The target was the small ubiquitin-related modifier 2-like protein from Oleaceae.

Target sequence: MAVNSNGKRPLEMPIDHPKIKLCIKTQDGDEVYYRVRRDRKIHSLLMAYCKEKNFEYEVMRFVYDGRRLDVKKTPDEIGMEDEDSIDAFTHGSGGGYLTMTLG

Starting nanobody binder, numbered sequentially: QVQLVESGGGLVQAGGSLRLSCAASGFTFSNSNVYWYRQAPGKEREWVAAISAEGGRTRYADSVKGRFTISRDNAKNTVYLQMNSLKPEDTAVYYCNVLSHLTEDVAADYWGQGTQVTVSA

All structures and effects on binding described here were computed, not measured in a laboratory.

## Mutant 1

The binder first received p.Tyr35Leu/p.Asp105Glu. Tyr35 in CDR1 had no stable target contact, while Asp105 in CDR3 formed salt bridges with target Arg37 and Arg40. The pair rendered the binder less sticky in the prediction. No reliable pose emerged, so the cause was unclear, though glutamate's extra length may have misplaced the charge.

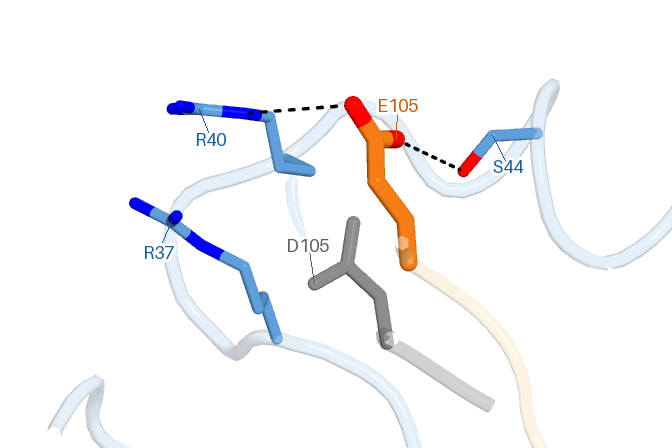
Binder p.Asp105Glu near target Arg37, Arg40 and Ser44, with the old side chain gray, the new one orange and the target blue. The close-ups each come from a single predicted structure, whose polar contacts are dashed; the description keeps to bonds found in a majority of the models.

## Mutant 2

In p.Asp109Ala/p.Tyr110Phe, both mutations lay in CDR3. Asp109 had a backbone hydrogen bond to target Tyr33 and a salt bridge to Arg35; Tyr110 touched target Val32 and hydrogen-bonded to Glu52. Predicted binding dropped sharply, and the complex could not be placed with confidence. Losing the carboxylate, the hydroxyl or both could have been responsible.

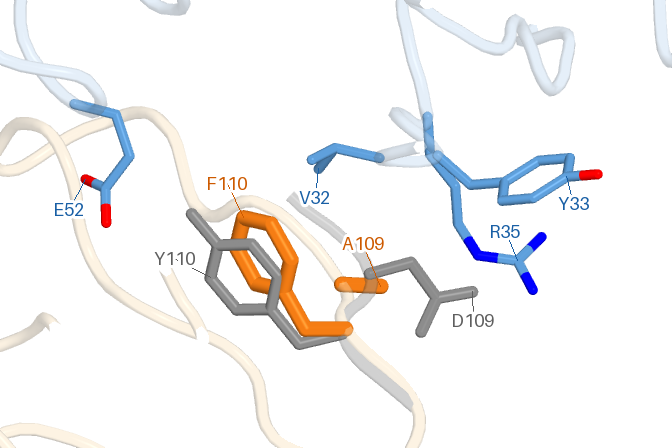
Binder p.Asp109Ala/p.Tyr110Phe with target Val32, Tyr33, Arg35 and Glu52.

## Mutant 3

Next, p.Arg57His/p.Asp105Thr replaced a CDR2 arginine without lasting target contacts and the aspartate paired with target Arg37 and Arg40. This binder was predicted to grip about as tightly as the working design, which was retained. Thr105 still touched both arginines, without salt bridges. The pose shifted: binder His57 and Asn33 met target Leu11, binder Tyr35 bonded to the target's Glu12 backbone, and binder Trp47 reached target Met13. These gains may have offset the lost charge.

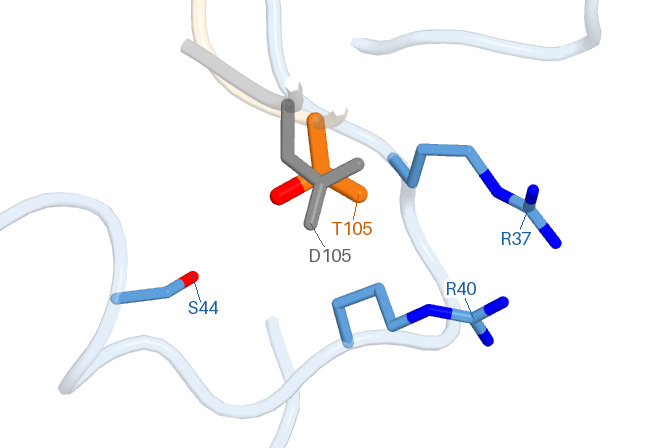
Binder p.Asp105Thr with target Arg37, Arg40 and Ser44.

## Mutant 4

The pair p.Asn33Asp/p.Ala108Pro altered CDR1 Asn33, which had no consistent target contact, and CDR3 Ala108, which rested on target Tyr34. The model reported severely impaired binding and no trustworthy pose. Proline may have distorted the binder backbone where it hydrogen-bonded to the target's strand.

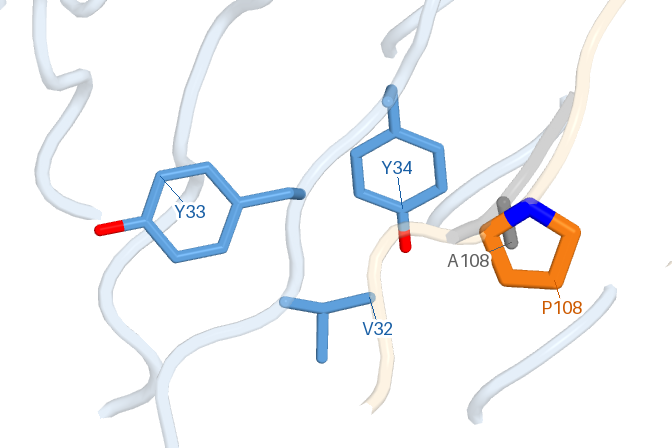
Binder p.Ala108Pro with target Val32, Tyr33 and Tyr34.

## Mutant 5

The single mutation p.Ile51Lys changed a CDR2 residue that made no steady contact with the target. Binding was expected to be stronger than the working design's, and this mutant took its place. Lys51 only grazed target Leu11, while binder Leu99 gained contact with target Glu12. Such modest contacts did not explain the gain, which may have been indirect.

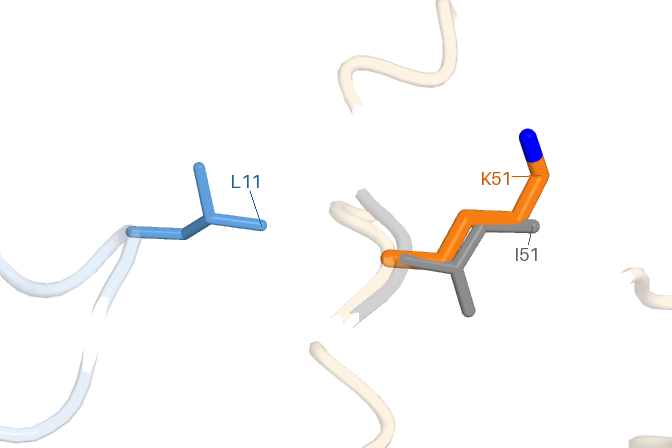
Binder p.Ile51Lys with target Leu11.

## Mutant 6

With p.Leu102His/p.Tyr110Leu, the binder exchanged a leucine lying against target Tyr34 and Ala48 and a tyrosine hydrogen-bonded to target Glu52. Set against the working design, it was a far weaker predicted binder, with no dependable pose. Histidine may have fitted the greasy patch between the target's strand and helix poorly, and position 110 also lost its ring.

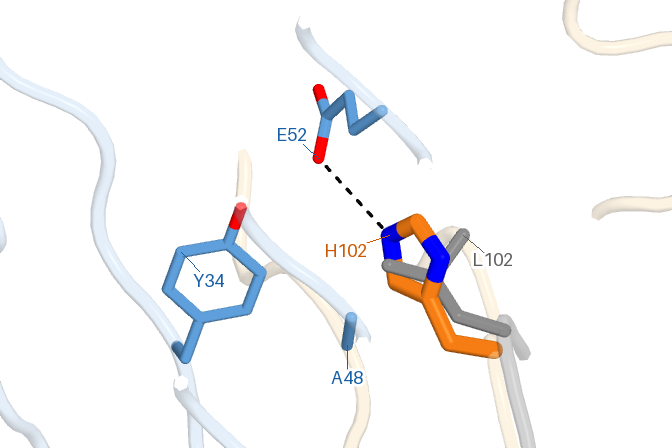
Binder p.Leu102His with target Tyr34, Ala48 and Glu52.

## Mutant 7

In p.Ala50Leu/p.Leu102Val, CDR2 Ala50 had touched target Leu11, and Leu102 had covered target Tyr34 and Ala48. These mutations made the modelled binder much less sticky and left its placement uncertain. Leucine might have crowded position 50, or the shorter valine might have fallen short of the target.

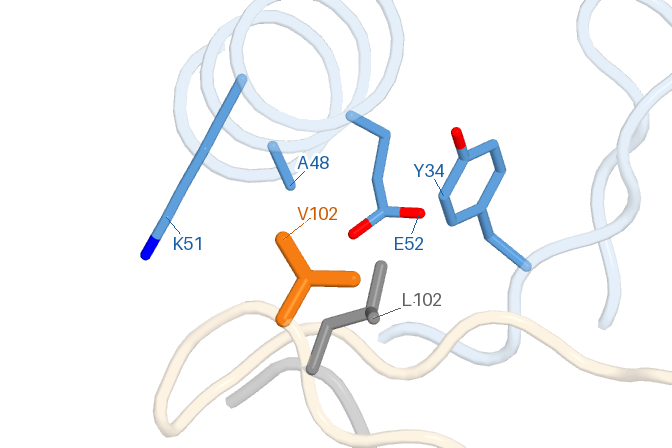
Binder p.Leu102Val with target Tyr34, Ala48, Lys51 and Glu52.

## Mutant 8

The CDR3 pair p.Asn97Ala/p.Leu99Phe replaced Asn97, hydrogen-bonded to target Arg9, and Leu99, which lay against target Glu12 and Arg35. Computed binding fell steeply, without a credible pose. Alanine could not supply the side-chain hydrogen bond, and phenylalanine may have been too bulky.

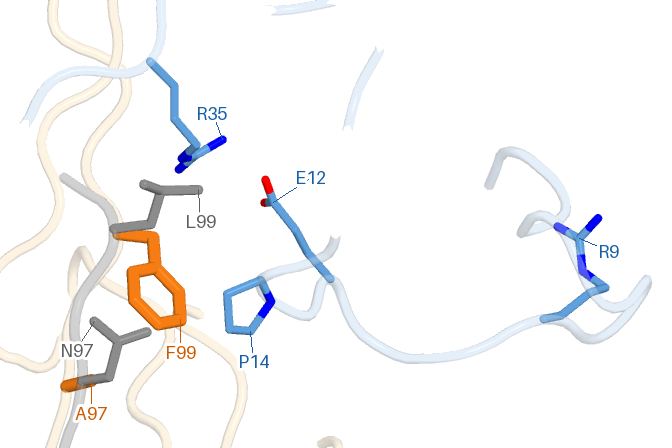
Binder p.Asn97Ala/p.Leu99Phe with target Arg9, Glu12, Pro14 and Arg35.

## Mutant 9

Then came p.Asp105Tyr/p.Val106Asp. Binder Asp105 had paired with target Arg37 and Arg40, and Val106 had nestled among target Tyr34, Val36, Leu45 and Ala48. The mutant was predicted to hold on far more loosely than the working design. Its pose was unresolved, but burying a charge in that hydrophobic pocket was a likely cost.

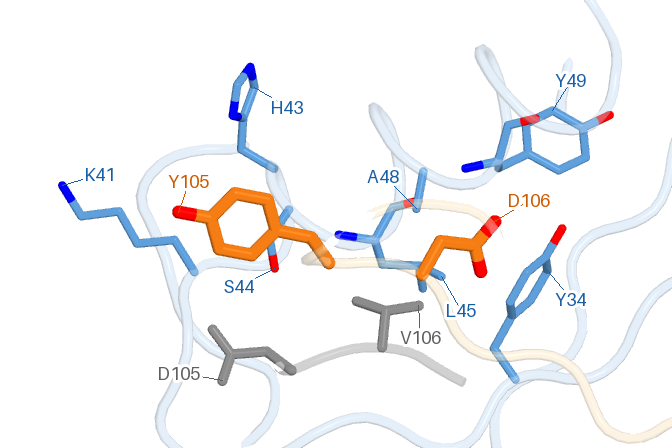
Binder p.Asp105Tyr/p.Val106Asp with target Tyr34, Ser44, Leu45 and Ala48.

## Mutant 10

On its own, p.Asn97Pro replaced the binder asparagine that bonded to target Arg9. The prediction was greatly impaired binding, with no convincing pose. Proline lacks the side-chain amide and also constrains the backbone, so either the lost bond or a distorted CDR3 base could have explained it.

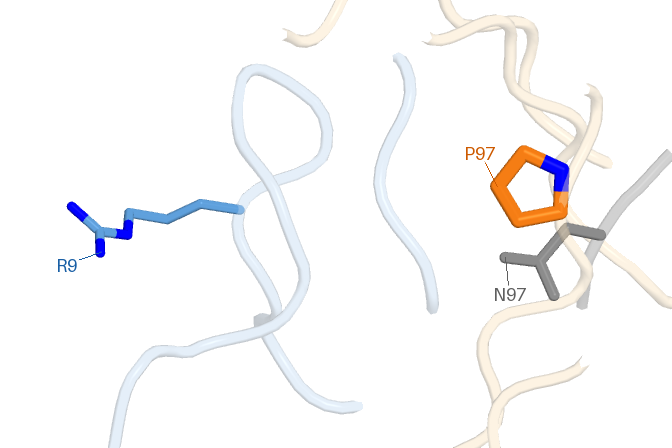
Binder p.Asn97Pro with target Arg9.

## Mutant 11

Two binder aspartates changed in p.Asp105Glu/p.Asp109Ser. Asp105 had bridged to target Arg37 and Arg40; Asp109 now bridged to target Arg9 and lay along Tyr33. Expected binding was much weaker than the working design's, and no pose was reliable. As in mutant 2, losing the charge at 109 was a plausible cause, although Glu105 may have contributed.

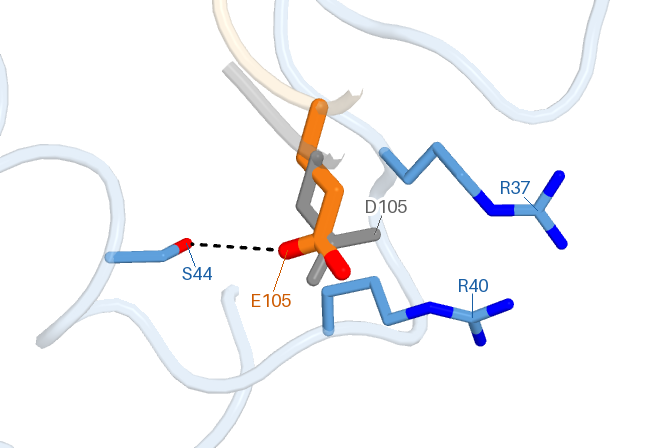
Binder p.Asp105Glu with target Arg37, Arg40 and Ser44.

## Mutant 12

In p.Asn33Asp/p.Asp109Glu, binder Asn33 had bonded to the backbone of target Leu11, and Asp109 had engaged target Arg9 and Tyr33. The mutant was a stronger predicted binder and became the working design. Glu109 kept those contacts and added salt bridges to target Lys21 and Arg35. Asp33 had no stable contact, and binder Tyr35 lost a bond to the target's Pro10 backbone. Glutamate's longer reach into the basic cluster probably helped, though it was not tested alone.

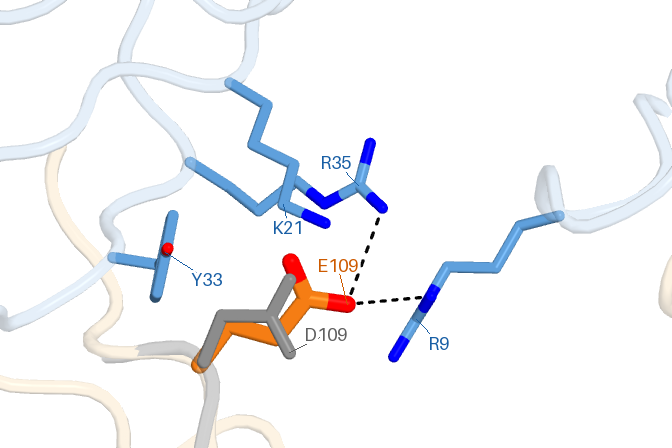
Binder p.Asp109Glu with target Arg9, Lys21, Tyr33 and Arg35.

## Mutant 13

The mutations p.Leu102Pro/p.Ala108Lys affected two binder residues touching target Tyr34, with Leu102 also reaching Ala48 and Glu52. They left the binder far less sticky in the model, with no settled pose. Proline may have bent CDR3, while lysine brought bulk and charge to a site that had held only a methyl group.

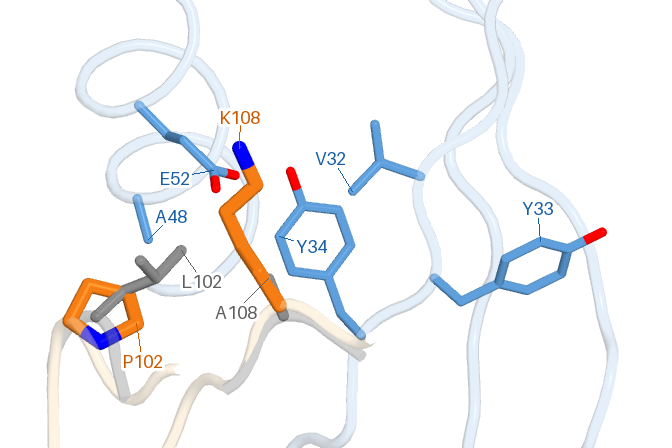
Binder p.Leu102Pro/p.Ala108Lys with target Tyr34, Ala48 and Glu52.

## Mutant 14

Alone, p.Tyr35Gly removed a binder ring that now leaned on target Arg9. Predicted binding probably dropped, and the working design stayed. In a shifted pose, Gly35 merely brushed target Met13, binder Leu99 also met Met13, and binder Arg59 formed a salt bridge with target Asp16. The ring may have helped position the target's N-terminal loop.

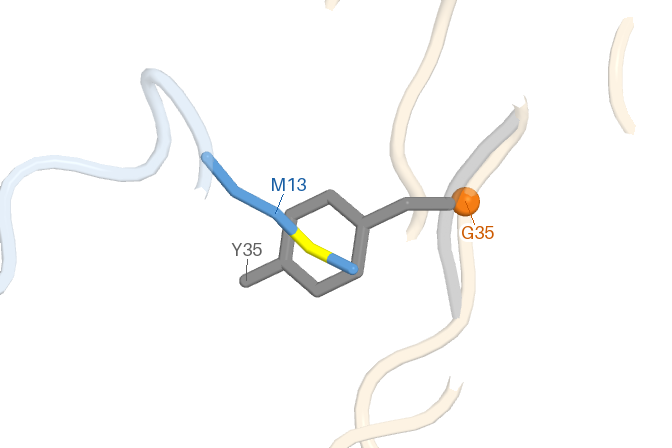
Binder p.Tyr35Gly with target Met13.

## Mutant 15

In p.Tyr35Gln/p.Val106Phe, binder Tyr35 had contacted target Arg9, and Val106 had filled the pocket formed by target Tyr34, Val36, Leu45 and Ala48. The modelled grip was far looser than the working design's, and the pose was undetermined. Phenylalanine may have overfilled the pocket, with the loss of the Tyr35 ring a possible further cost.

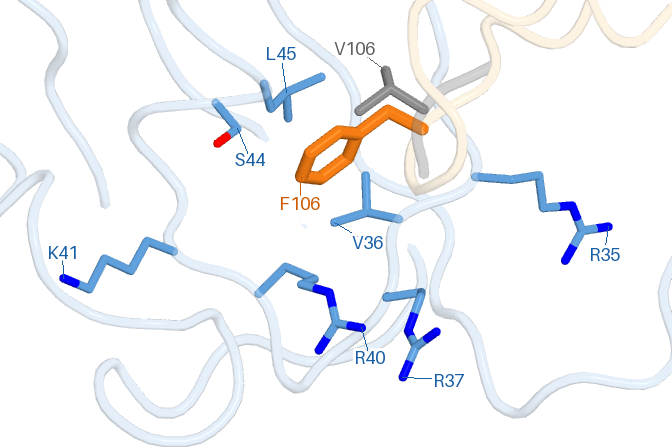
Binder p.Val106Phe with target Val36, Ser44 and Leu45.

## Mutant 16

With p.Asn97Leu/p.Val106Gly, the binder exchanged its hydrogen-bonding partner for target Arg9 and the valine in the pocket by target Val36 and Leu45. The model indicated heavily impaired binding and offered no firm pose. Leucine could not replace the polar bond, and glycine would presumably have left the pocket empty.

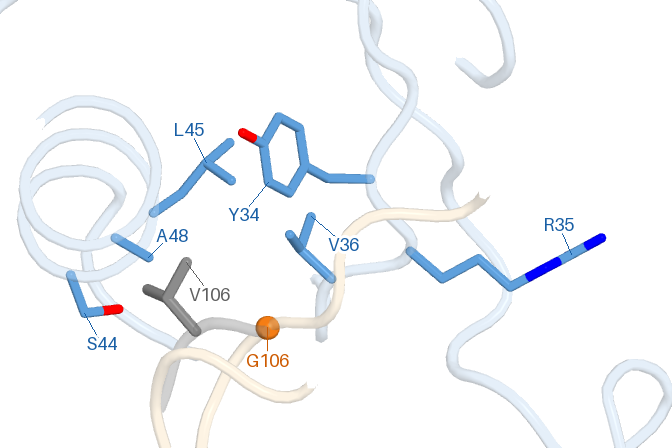
Binder p.Val106Gly with target Tyr34, Val36, Leu45 and Ala48.

## Mutant 17

The pair p.Leu102Tyr/p.Val106Leu enlarged two binder residues that shared target Tyr34 and Ala48; Leu102 also touched Glu52, and Val106 touched Val36 and Leu45. Binding was expected to be far weaker than the working design's. Tyr102 kept the shared contacts and hydrogen-bonded to target Glu52, and the backbone of binder Glu104 bonded to target Lys19, but Leu106 lost target Ala48. The new bonds apparently could not make up for a poorer fit.

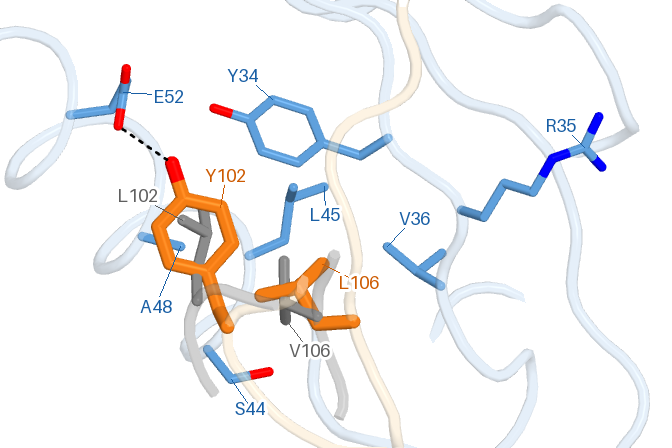
Binder p.Leu102Tyr/p.Val106Leu with target Tyr34, Val36, Leu45, Ala48 and Glu52.

## Mutant 18

In p.Ala107Ser/p.Tyr110Phe, binder Ala107 had a backbone bond to target Arg35, while Tyr110 by now only skimmed target Val32 and Glu52. This was a stronger predicted binder and was carried forward as the working design. Ser107 preserved the backbone bond and Phe110 settled against Val32, although binder Glu109 lost its bridge to Arg35. Better nonpolar packing may have helped, but neither mutation was isolated. Phe110 had also appeared in mutant 2, casting more suspicion on Ala109 there.

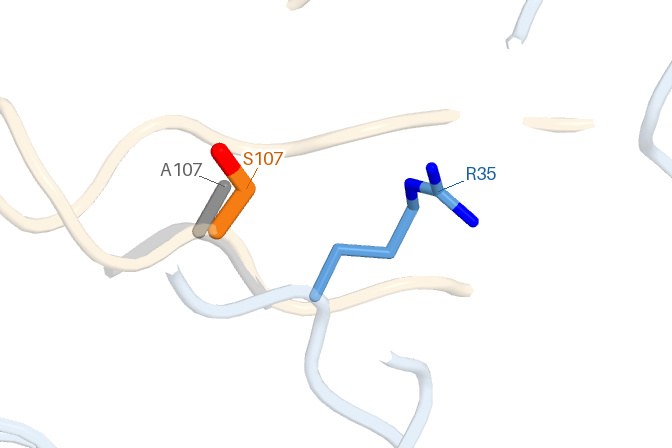
Binder p.Ala107Ser with target Arg35.

## Mutant 19

In p.Asp105Tyr/p.Ser107Gln, binder Asp105 had salt bridges to target Arg37 and Arg40 plus a backbone bond to Arg37, and Ser107 had its backbone bond to target Arg35. The pair left predicted stickiness essentially unchanged, so the working design remained. Both backbone bonds survived. Tyr105 lay against the arginines and hydrogen-bonded to Arg40, while Gln107 reached target Lys19. Binder Tyr37 also bonded to target Arg9, and binder Arg57 touched target Leu11. These contacts may have compensated for the salt bridges, suggesting that Asp106 was the main liability in mutant 9.

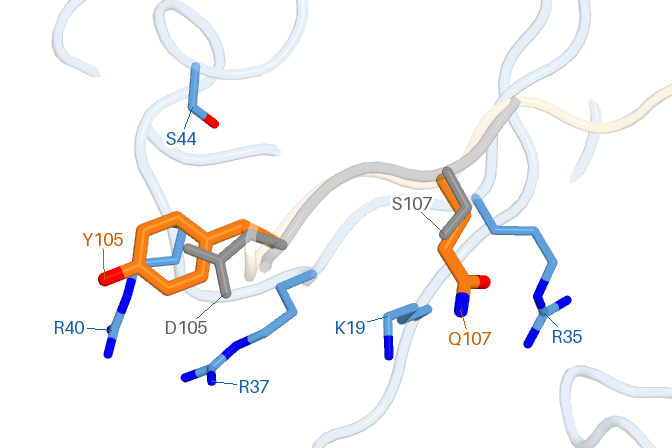
Binder p.Asp105Tyr/p.Ser107Gln with target Lys19, Arg35, Arg37 and Arg40.

## What the predictions favored

The best design was mutant 18, carrying p.Asn33Asp/p.Ile51Lys/p.Ala107Ser/p.Asp109Glu/p.Tyr110Phe. It was predicted to bind far better than the starting nanobody, with moderate confidence in its interface.

Final sequence: QVQLVESGGGLVQAGGSLRLSCAASGFTFSNSDVYWYRQAPGKEREWVAAKSAEGGRTRYADSVKGRFTISRDNAKNTVYLQMNSLKPEDTAVYYCNVLSHLTEDVSAEFWGQGTQVTVSA

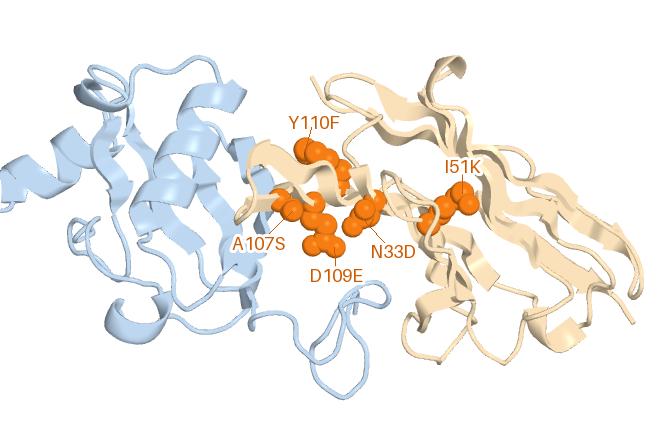
The final complex, with the target pale blue, the binder pale orange and side chains that differ from the start as orange spheres.

The predictions favored a CDR3 running along the target's strand, with backbone bonds from binder positions 105, 107 and 109 to target Arg37, Arg35 and Tyr33. Binder Val106 fitted the hydrophobic pocket by target Val36, Leu45 and Ala48, while Leu102 and Ala108 covered target Tyr34. Every replacement at these three nonpolar positions fared much worse, though always alongside another mutation.

Binder position 109 favored an acid, with glutamate reaching target Arg9 and Lys21, and Phe110 suited target Val32. Position 105 was more permissive: aspartate paired with target Arg37 and Arg40, but mutants with threonine or tyrosine could keep pace. Along the target's Arg9 to Leu11 loop, the models favored binder Asn97 as a polar partner and probably an aromatic ring at 35. Lys51 helped for reasons that stayed unclear.

The changes to avoid, on these predictions, were proline in CDR3, a charge or size change at 106, replacing Leu102 or Asn97, and removing the acid at 109.